# Minibinder design against a Nocardioides DUF6916 protein

The target is a DUF6916 domain-containing protein from Nocardioides, and the sequence used here may cover only one domain of it.

Target sequence: MTEWLTHDDFAGLVGDGFDLVLPDGEVLALTLAQAALSPQVGGAGPDGTPRQQFSLLFHGPVAPVLPQATRTLRHARLGTFETFLVPVGPRGDVMQYEAVYA

The site is mostly a surface of beta strands, with loops at its edges. The starting design, a 91-residue minibinder, lays its first two helices across it.

Starting sequence: SIAEELERLYRILQQALAMINRLIDRLRNRGEKTEFSRQVLSDTVEFAREQIEEAERLLAEMDPSDPDYEKHRDSLVEKKAKYRRILERLQ

Modelled complex:
Amino acid sequence: MTEWLTHDDFAGLVGDGFDLVLPDGEVLALTLAQAALSPQVGGAGPDGTPRQQFSLLFHGPVAPVLPQATRTLRHARLGTFETFLVPVGPRGDVMQYEAVYA
Amino acid sequence: SIAEELERLYRILQQALAMINRLIDRLRNRGEKTEFSRQVLSDTVEFAREQIEEAERLLAEMDPSDPDYEKHRDSLVEKKAKYRRILERLQ
């Protein structure tokens, strides 16, 4: 299942929990900390309309650190989707992960 | 199906390109050279190589009689070229 997600899909979900589903079936809890629009325009969506590039910042446990990969995320309103998620370093008591949608 | 795989690869490519450009900017312009940053960079190189190999596999498996053959071939060639440029930048 695939969705063409936009910034608007995430903007109201800042502060919400997301489940990251690992290949072994374990779930890691993430919190969406930021959804930020970029001035750059990304590729065309399914209807030919360009999607504005945006980034998501997630907070997760400071350990273990998950290597960058395409990860499966779940959210009650968005359902299950794949995102390319990269650890970008600890901050305080969390590990920060970033996804960029172009 | 090939069409579903291409759509998935397109989404992954777009996300990966945007993130990789962001990572390169952080490492080169902000001087963040930690063991964490080196591991992420190494993982990114391996990811890019894997994407090139997947695109090559799909190109070899494509059916030339598919009405969308040329469109799908051109998309895969472009994706390969973009990942190759990333590898050149990371070397």
């Amino acid at each position: 299942m695939t969705e063409w997600l936009t910034h608007d899909d995430f903007a109201g979900l800042v502060g919400d929990g997301f489940d990251l589903v690992l290949p072994d079936g374990e779930v890691l809890a993430l919190t969406l900390a930021q959804a930020a629009l970029s001035p750059q325009v990304g590729g065309a969506g399914p209807d030919g309309t360009p999607r504005q590039q945006f980034s998501l910042l997630f907070h997760g446990p400071v350990a273990p650190v998950l290597p960058q990969a395409t990860r499966t995320l779940r959210h009650a309103r968005l359902g299950t989707f794949e995102t390319f998620l990269v650890p970008v370093g600890p901050r305080g008591d969390v590990m920060q992960y970033e996804a960029v949608y172009a | 199906s090939i069409a579903e795989e291409l759509e998935r690869l397109y989404r992954i490519l777009q996300q990966a390109l945007a993130m990789i450009n962001r990572l390169i900017d952080r490492l080169r312009n902000r001087g963040e050279k930690t063991e964490f940053s080196r591991q992420v960079l190494s993982d990114t190189v391996e990811f890019a190589r894997e994407q090139i190999e997947e695109a090559e596999r799909l190109l070899a498996e494509m059916d030339p009689s598919d009405p969308d053959y040329e469109k799908h071939r051109d998309s895969l060639v472009e994706k390969k070229a973009k990942y190759r440029r990333i590898l050149e930048r990371l070397q």

All structures and binding effects described here are computed, so however reasonable they look, they remain unmeasured predictions. Each design makes one or more replacements in the running best binder and is compared with it.

## Helix 2 beside the target's Gln68

Design 1, T44V, is a far better predicted binder than the start. The binder's Thr44 hydrogen-bonds to the target's Gln68, whereas valine packs against both Gln68 and Phe84. The two side chains have nearly the same shape, so the likely lesson is that a methyl suits this spot beside an aromatic ring better than a hydroxyl does. This design becomes the running best.

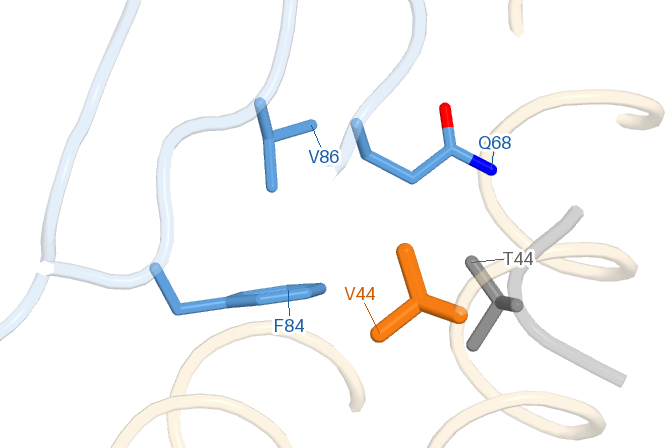
T44V, with the old side chain in gray, the new one in orange and the target's Gln68, Phe84 and Val86 in blue. Only one of the repeated predictions is pictured each time, with dashes for its possible hydrogen bonds; the description keeps to bonds found in a majority of the models.

## Helix 1 near the target's Glu82 to Phe84

With E7D, design 2 is an equally good predicted binder. Neither acid makes lasting contact with the target from this helix 1 position, so shortening the side chain has little to disturb. The running best is unchanged.

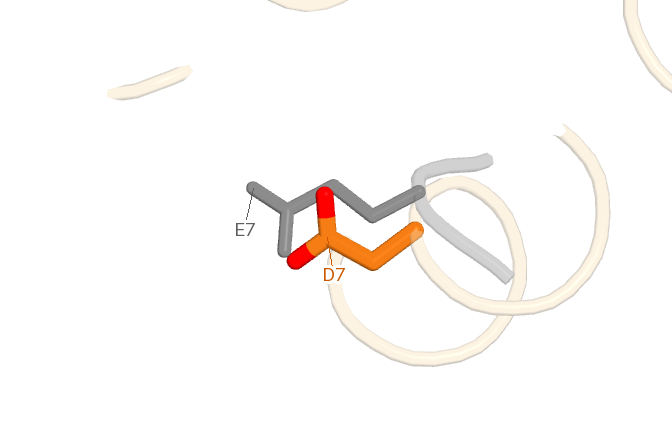
E7D, with no target residue near enough to be drawn.

Design 3 combines R8Y/I12L/V40I and is a far poorer predicted binder. Beforehand, the binder's Arg8 forms a salt bridge with the target's Glu82, Ile12 rests on the target's Thr70, Thr83 and Phe84, and Val40 on helix 2 grazes its Val86 and Pro87. Afterwards, the binder cannot be placed reliably. Lost charge pairing or altered packing could be responsible, and all three replacements are dropped.

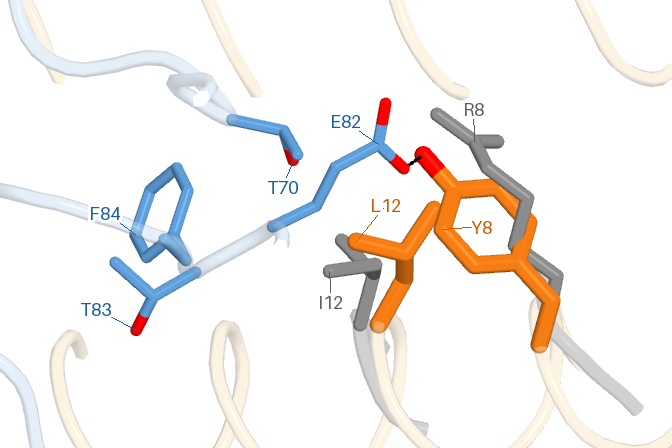
I12L and R8Y, with the target's Thr70, Glu82, Thr83 and Phe84.

Q15S leaves design 4 about as good a predicted binder as the running best. The binder's Gln15 hydrogen-bonds to the target's Thr83 and Phe84 backbone and lies against its Tyr101. Serine instead bonds to the backbone of the target's Val100, which may compensate for what is lost. Gln15 stays.

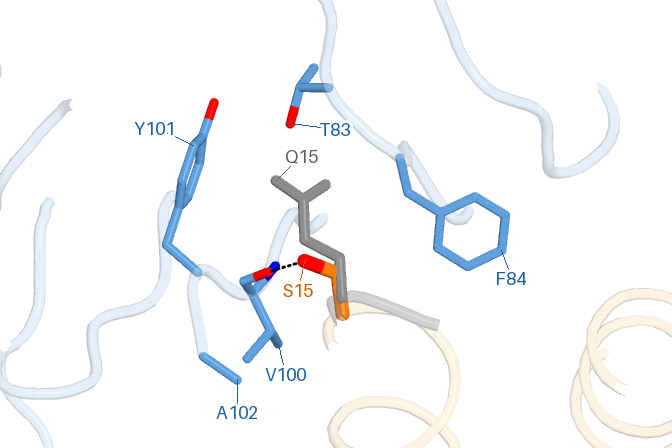
Q15S, with the target's Thr83, Phe84, Val100 and Tyr101.

## Both helices around the target's Phe84

Design 5, F47S, is a better predicted binder. On helix 2, the binder's Phe47 packs against the target's Phe84. Serine still touches that ring and adds a hydrogen bond to the target's Gln68, while the binder's Val44 now also reaches the target's Val86. Removing a bulky ring may let the helix settle more closely. F47S joins T44V in the running best.

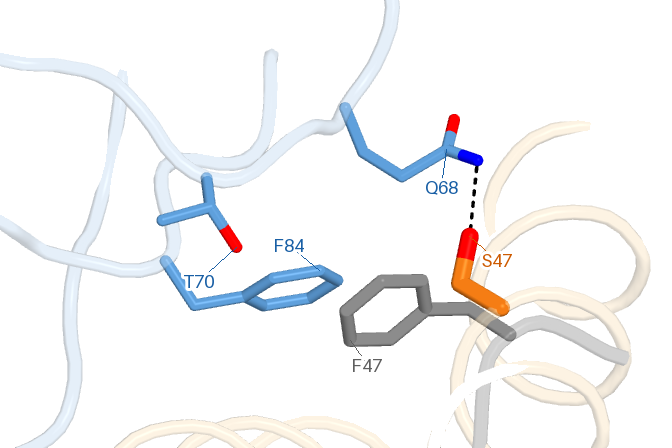
F47S, with the target's Gln68, Thr70 and Phe84.

R8K/R26P/S47A makes design 6 a poorer predicted binder. The binder's Lys8 preserves the salt bridge to the target's Glu82, but Pro26 loses the one Arg26 makes to its Glu98, and Ala47 cannot hydrogen-bond to its Gln68. Proline also tends to disrupt helices, making it a plausible but unproven cause. The set is discarded.

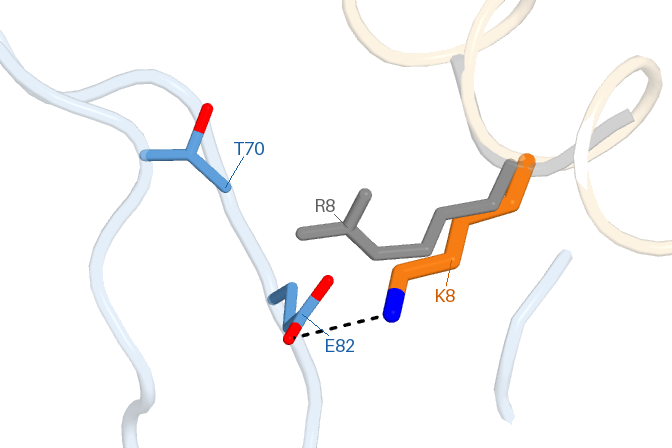
R8K, with the target's Thr70 and Glu82.

Design 7 carries A16Y and is a poorer predicted binder. Like the alanine in helix 1, tyrosine contacts the target's Phe84, and it adds a hydrogen bond to the target's Thr70. However, the binder's Ile12 loses contact with the target's Thr83 and Phe84. The large ring probably crowds a closely fitted patch, and Ala16 is retained.

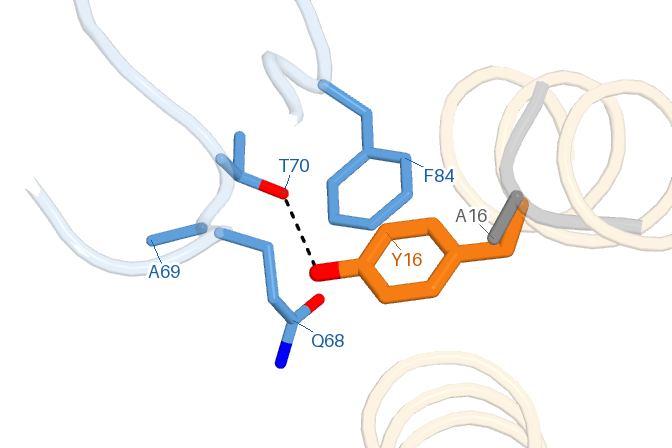
A16Y, with the target's Gln68, Thr70 and Phe84.

## Helix 1 along the target's Val100 and Phe84

With R11H/A18Y/F36L, design 8 is a poorer predicted binder. The binder's residue 11 moves from the target's Glu3 to its Thr2 and Trp4. Tyr18 extends alanine's contact with the target's Val100 to Gln53, Tyr101 and Ala102. On helix 2, Leu36 only brushes the target's Val88 and Gly89, where phenylalanine covers Pro87 to Gly89. That thinner packing might outweigh the added contacts, though the effects cannot be separated. None of these replacements is kept.

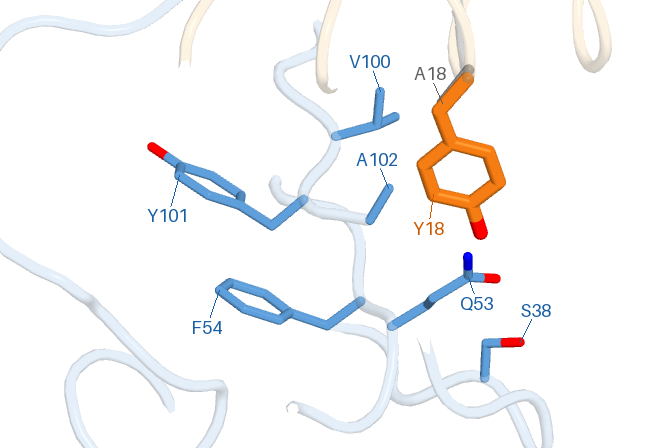
A18Y, with the target's Gln53, Val100, Tyr101 and Ala102.

Design 9, R11S/Q15L/A16L, is a far poorer predicted binder. The binder's Ser11 gives up contact with the target's Glu3, and Leu15 cannot make glutamine's hydrogen bonds to the target's Thr83 and Phe84 backbone. Both leucines press on Phe84, the binder shifts, and its Arg8 loses the salt bridge to the target's Glu82. Crowding at position 16 would agree with A16Y, but lost polar contacts may also matter. The running best stands.

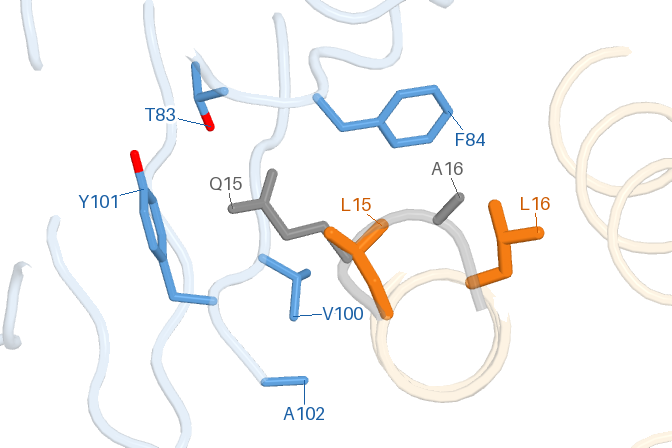
Q15L and A16L, with the target's Thr83, Phe84, Val100 and Tyr101.

## Helix 2 and the edges of the site

Q14G/Q51F/K79S gives design 10, an equally good predicted binder. On helix 1, Gly14 lacks glutamine's hydrogen bond to the backbone of the target's Ala102. On helix 2, Phe51 packs against the target's Phe84, which glutamine only skims. Position 79, on helix 3, has no lasting target contact in either form. The effects may be small or may cancel, and the set is not adopted.

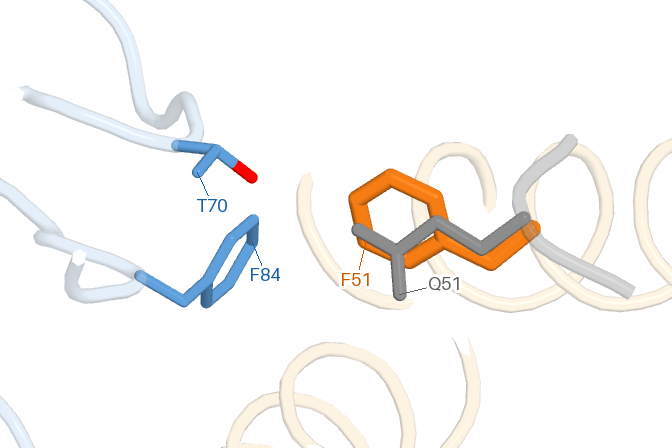
Q51F, with the target's Thr70 and Phe84.

Design 11, D43E, is neither a better nor a poorer predicted binder. Both acids on helix 2 lie against the target's Gln68 and keep a backbone hydrogen bond with it. The binder's Ser47 loses its own bond to Gln68 at no evident cost, suggesting that this bond is not the whole explanation for F47S. Asp43 remains.

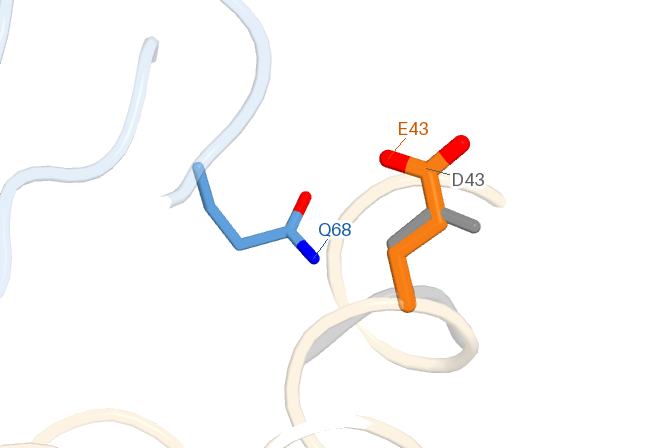
D43E, with the target's Gln68.

## The hydrophobic middle of the interface

I12Y makes design 12 a far poorer predicted binder. The binder's Ile12 fits against the target's Thr70, Glu82, Thr83 and Phe84, but tyrosine keeps only Phe84. The binder's Arg8 also loses its salt bridge to Glu82, and its Gln15 loses the hydrogen bond to Thr83. A side chain of the wrong shape here apparently unseats its neighbours, so isoleucine stays.

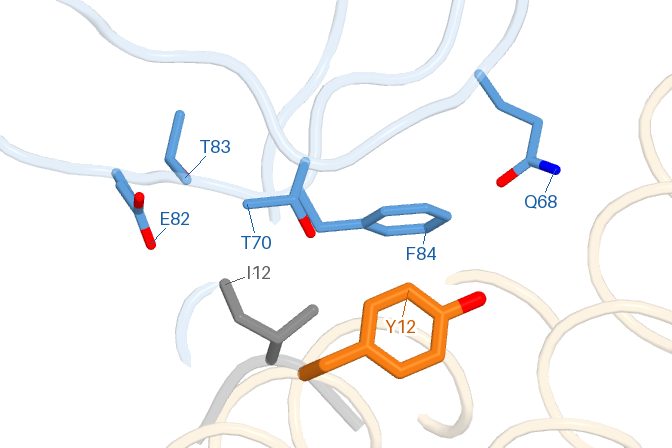
I12Y, with the target's Thr70, Glu82, Thr83 and Phe84.

Design 13, V44E, is a far poorer predicted binder. The binder's Val44 sits against the target's Gln68, Phe84 and Val86, and with glutamate no dependable binding arrangement emerges. Burying a longer, charged side chain on this largely nonpolar patch is probably costly, consistent with valine's advantage over threonine. Val44 is kept.

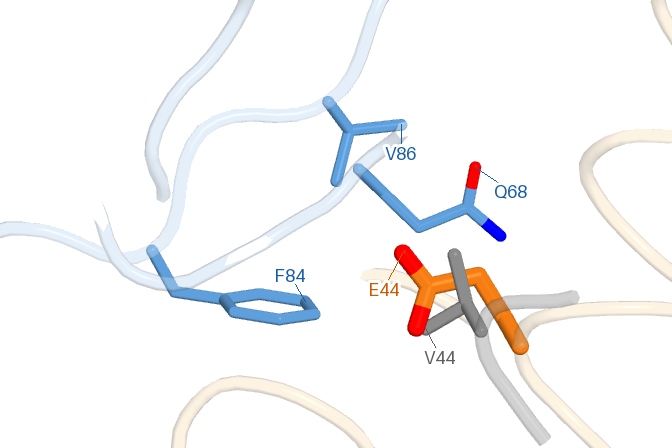
V44E, with the target's Gln68, Phe84 and Val86.

With R11E/M19A/S47L, design 14 is a comparable predicted binder. The binder's Glu11 leaves the target's Glu3 for its Trp4 and forms a salt bridge with the target's Arg51. Ala19 keeps methionine's contacts with the target's Val86 and Val100, but not with Glu98 and Ala99. Leu47 touches the target's Phe84 without bonding to its Gln68. New packing by the binder's Ile20, Leu23 and Phe36 may offset the losses. Nothing is carried forward.

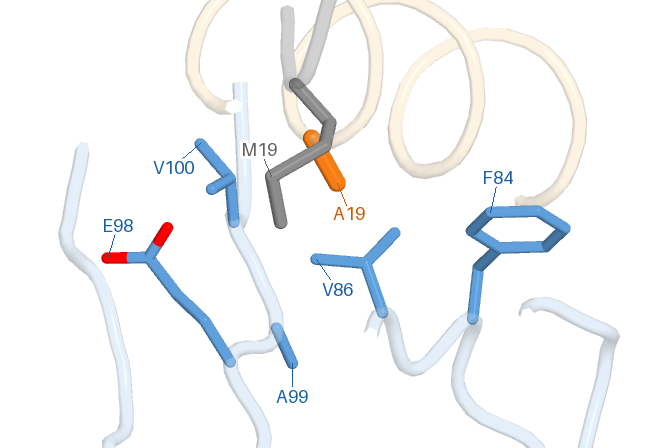
M19A, with the target's Val86, Glu98, Ala99 and Val100.

## Helix 1 at the polar rim

Design 15, R22Y, is a poorer predicted binder. The binder's Arg22 hydrogen-bonds to the target's Ser55 and forms a salt bridge with its Glu98. Tyrosine packs against both and against the target's Val100, but offers Glu98 only a neutral hydrogen bond. A large, rigid ring may suit this spot less well than a flexible cation, and the replacement is dropped.

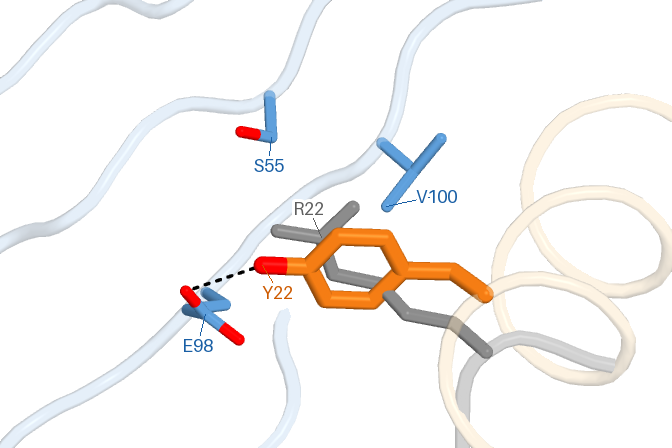
R22Y, with the target's Ser55, Glu98 and Val100.

Q14S leaves design 16 an equally good predicted binder. The binder's Gln14 contacts the target's terminal Ala102 and bonds to its backbone, while serine scarcely reaches it. As with glycine earlier, this peripheral bond appears dispensable. The running best keeps glutamine.

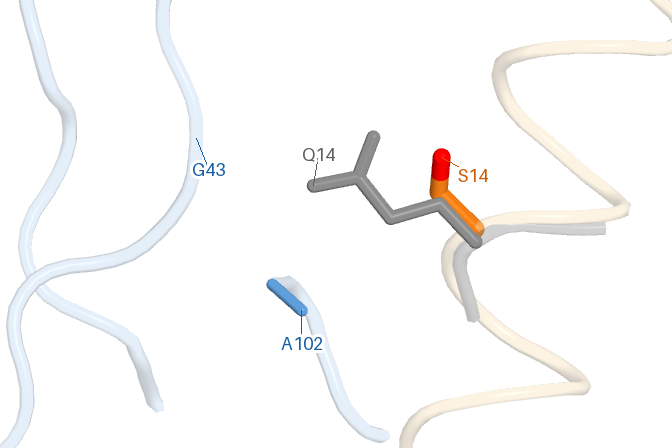
Q14S, with the target's Gly43 and Ala102.

Design 17 combines R22H/D43Q/Q51F and is about as good a predicted binder as the running best. The binder's His22 hydrogen-bonds to the target's Glu98 and touches its Val100, giving up the salt bridge and the bond to its Ser55. Gln43 retains the backbone bond with the target's Gln68, and Phe51 again meets its Phe84. Either histidine is tolerated or its companions mask a loss. The set is not kept.

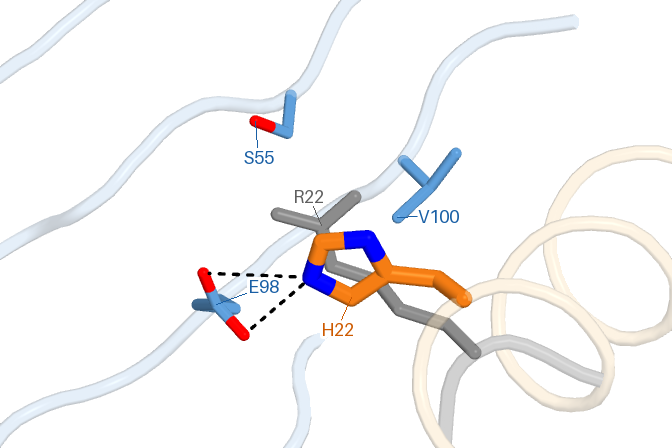
R22H, with the target's Ser55, Glu98 and Val100.

With R11K, design 18 is no better or poorer as a predicted binder. The binder's Arg11 lies against the target's Glu3, while lysine makes only glancing contact with the target's Thr2, Glu3 and Trp4. This edge seems to contribute little, and Arg11 stays.

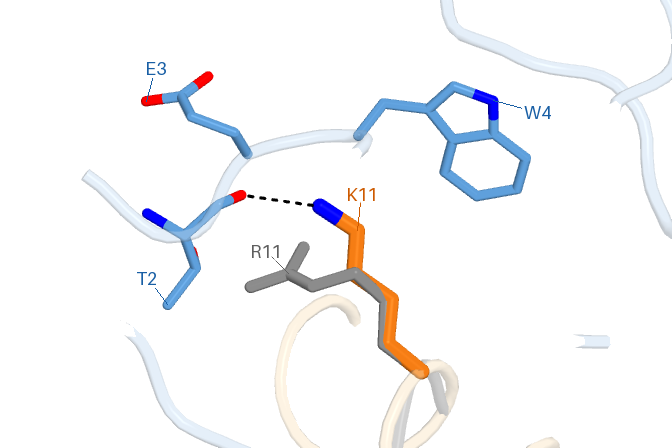
R11K, with the target's Thr2, Glu3 and Trp4.

Y10L/R22K/Q51F makes design 19 a better predicted binder. The binder's position 10 has no lasting target contact before or after. Lys22 keeps arginine's hydrogen bond to the target's Ser55 and salt bridge to its Glu98, and also packs against Glu98. Phe51 rests on the target's Phe84, as it does in two earlier combinations that bring no gain. No single replacement can be credited, and all three enter the running best.

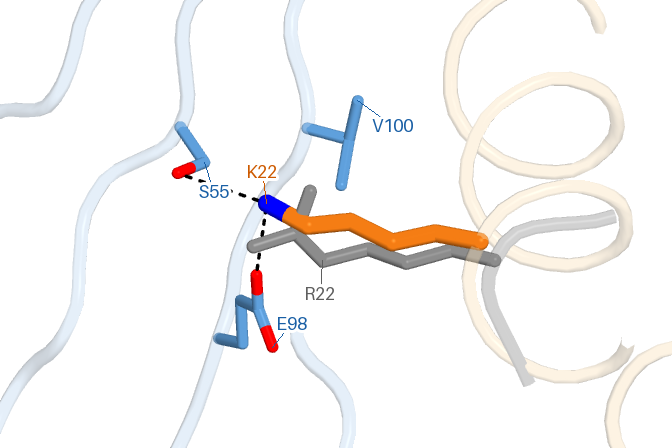
R22K, with the target's Ser55, Glu98 and Val100.

## The whole interface

The best design overall is design 19, carrying Y10L/R22K/T44V/F47S/Q51F. It is a far better predicted binder than the start, and its interface is modelled with confidence.

Final sequence: SIAEELERLLRILQQALAMINKLIDRLRNRGEKTEFSRQVLSDVVESAREFIEEAERLLAEMDPSDPDYEKHRDSLVEKKAKYRRILERLQ

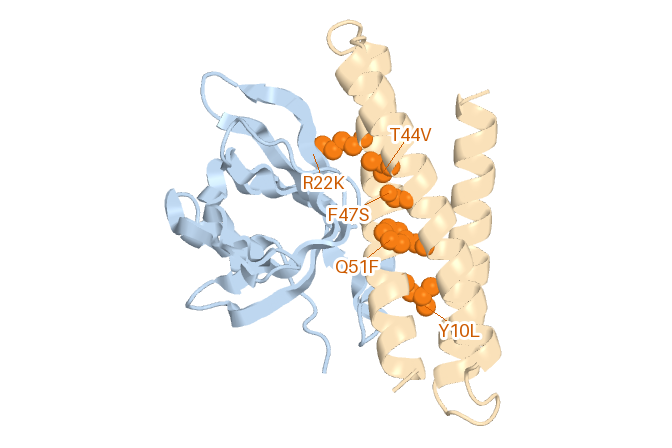
The final complex, with the target in pale blue, the binder in pale orange and side chains that differ from the start as orange spheres.

## What this target wants from a binder

The predictions favor compact, closely fitted side chains around the target's Phe84. The clearest preferences on the binder are nonpolar valine at 44, isoleucine at 12, small alanine at 16 and serine over phenylalanine at 47, although leucine at 47 is tolerated in one combination. The binder's Phe51 adds aromatic contact with Phe84, its Phe36 covers the target's Pro87 to Gly89, and its Ala18 and Met19 meet the target's Val100, but their separate contributions are untested.

At the rim, the predictions favor keeping flexible positive side chains at binder positions 22 and 26, facing the target's Glu98. A polar residue at binder position 15 can reach the target's backbone, and positions 7, 11, 14 and 43 accept conservative replacements. The main things to avoid are a negative charge at 44 and tyrosine at 12, 16 or 22, even where the larger side chain offers a new hydrogen bond.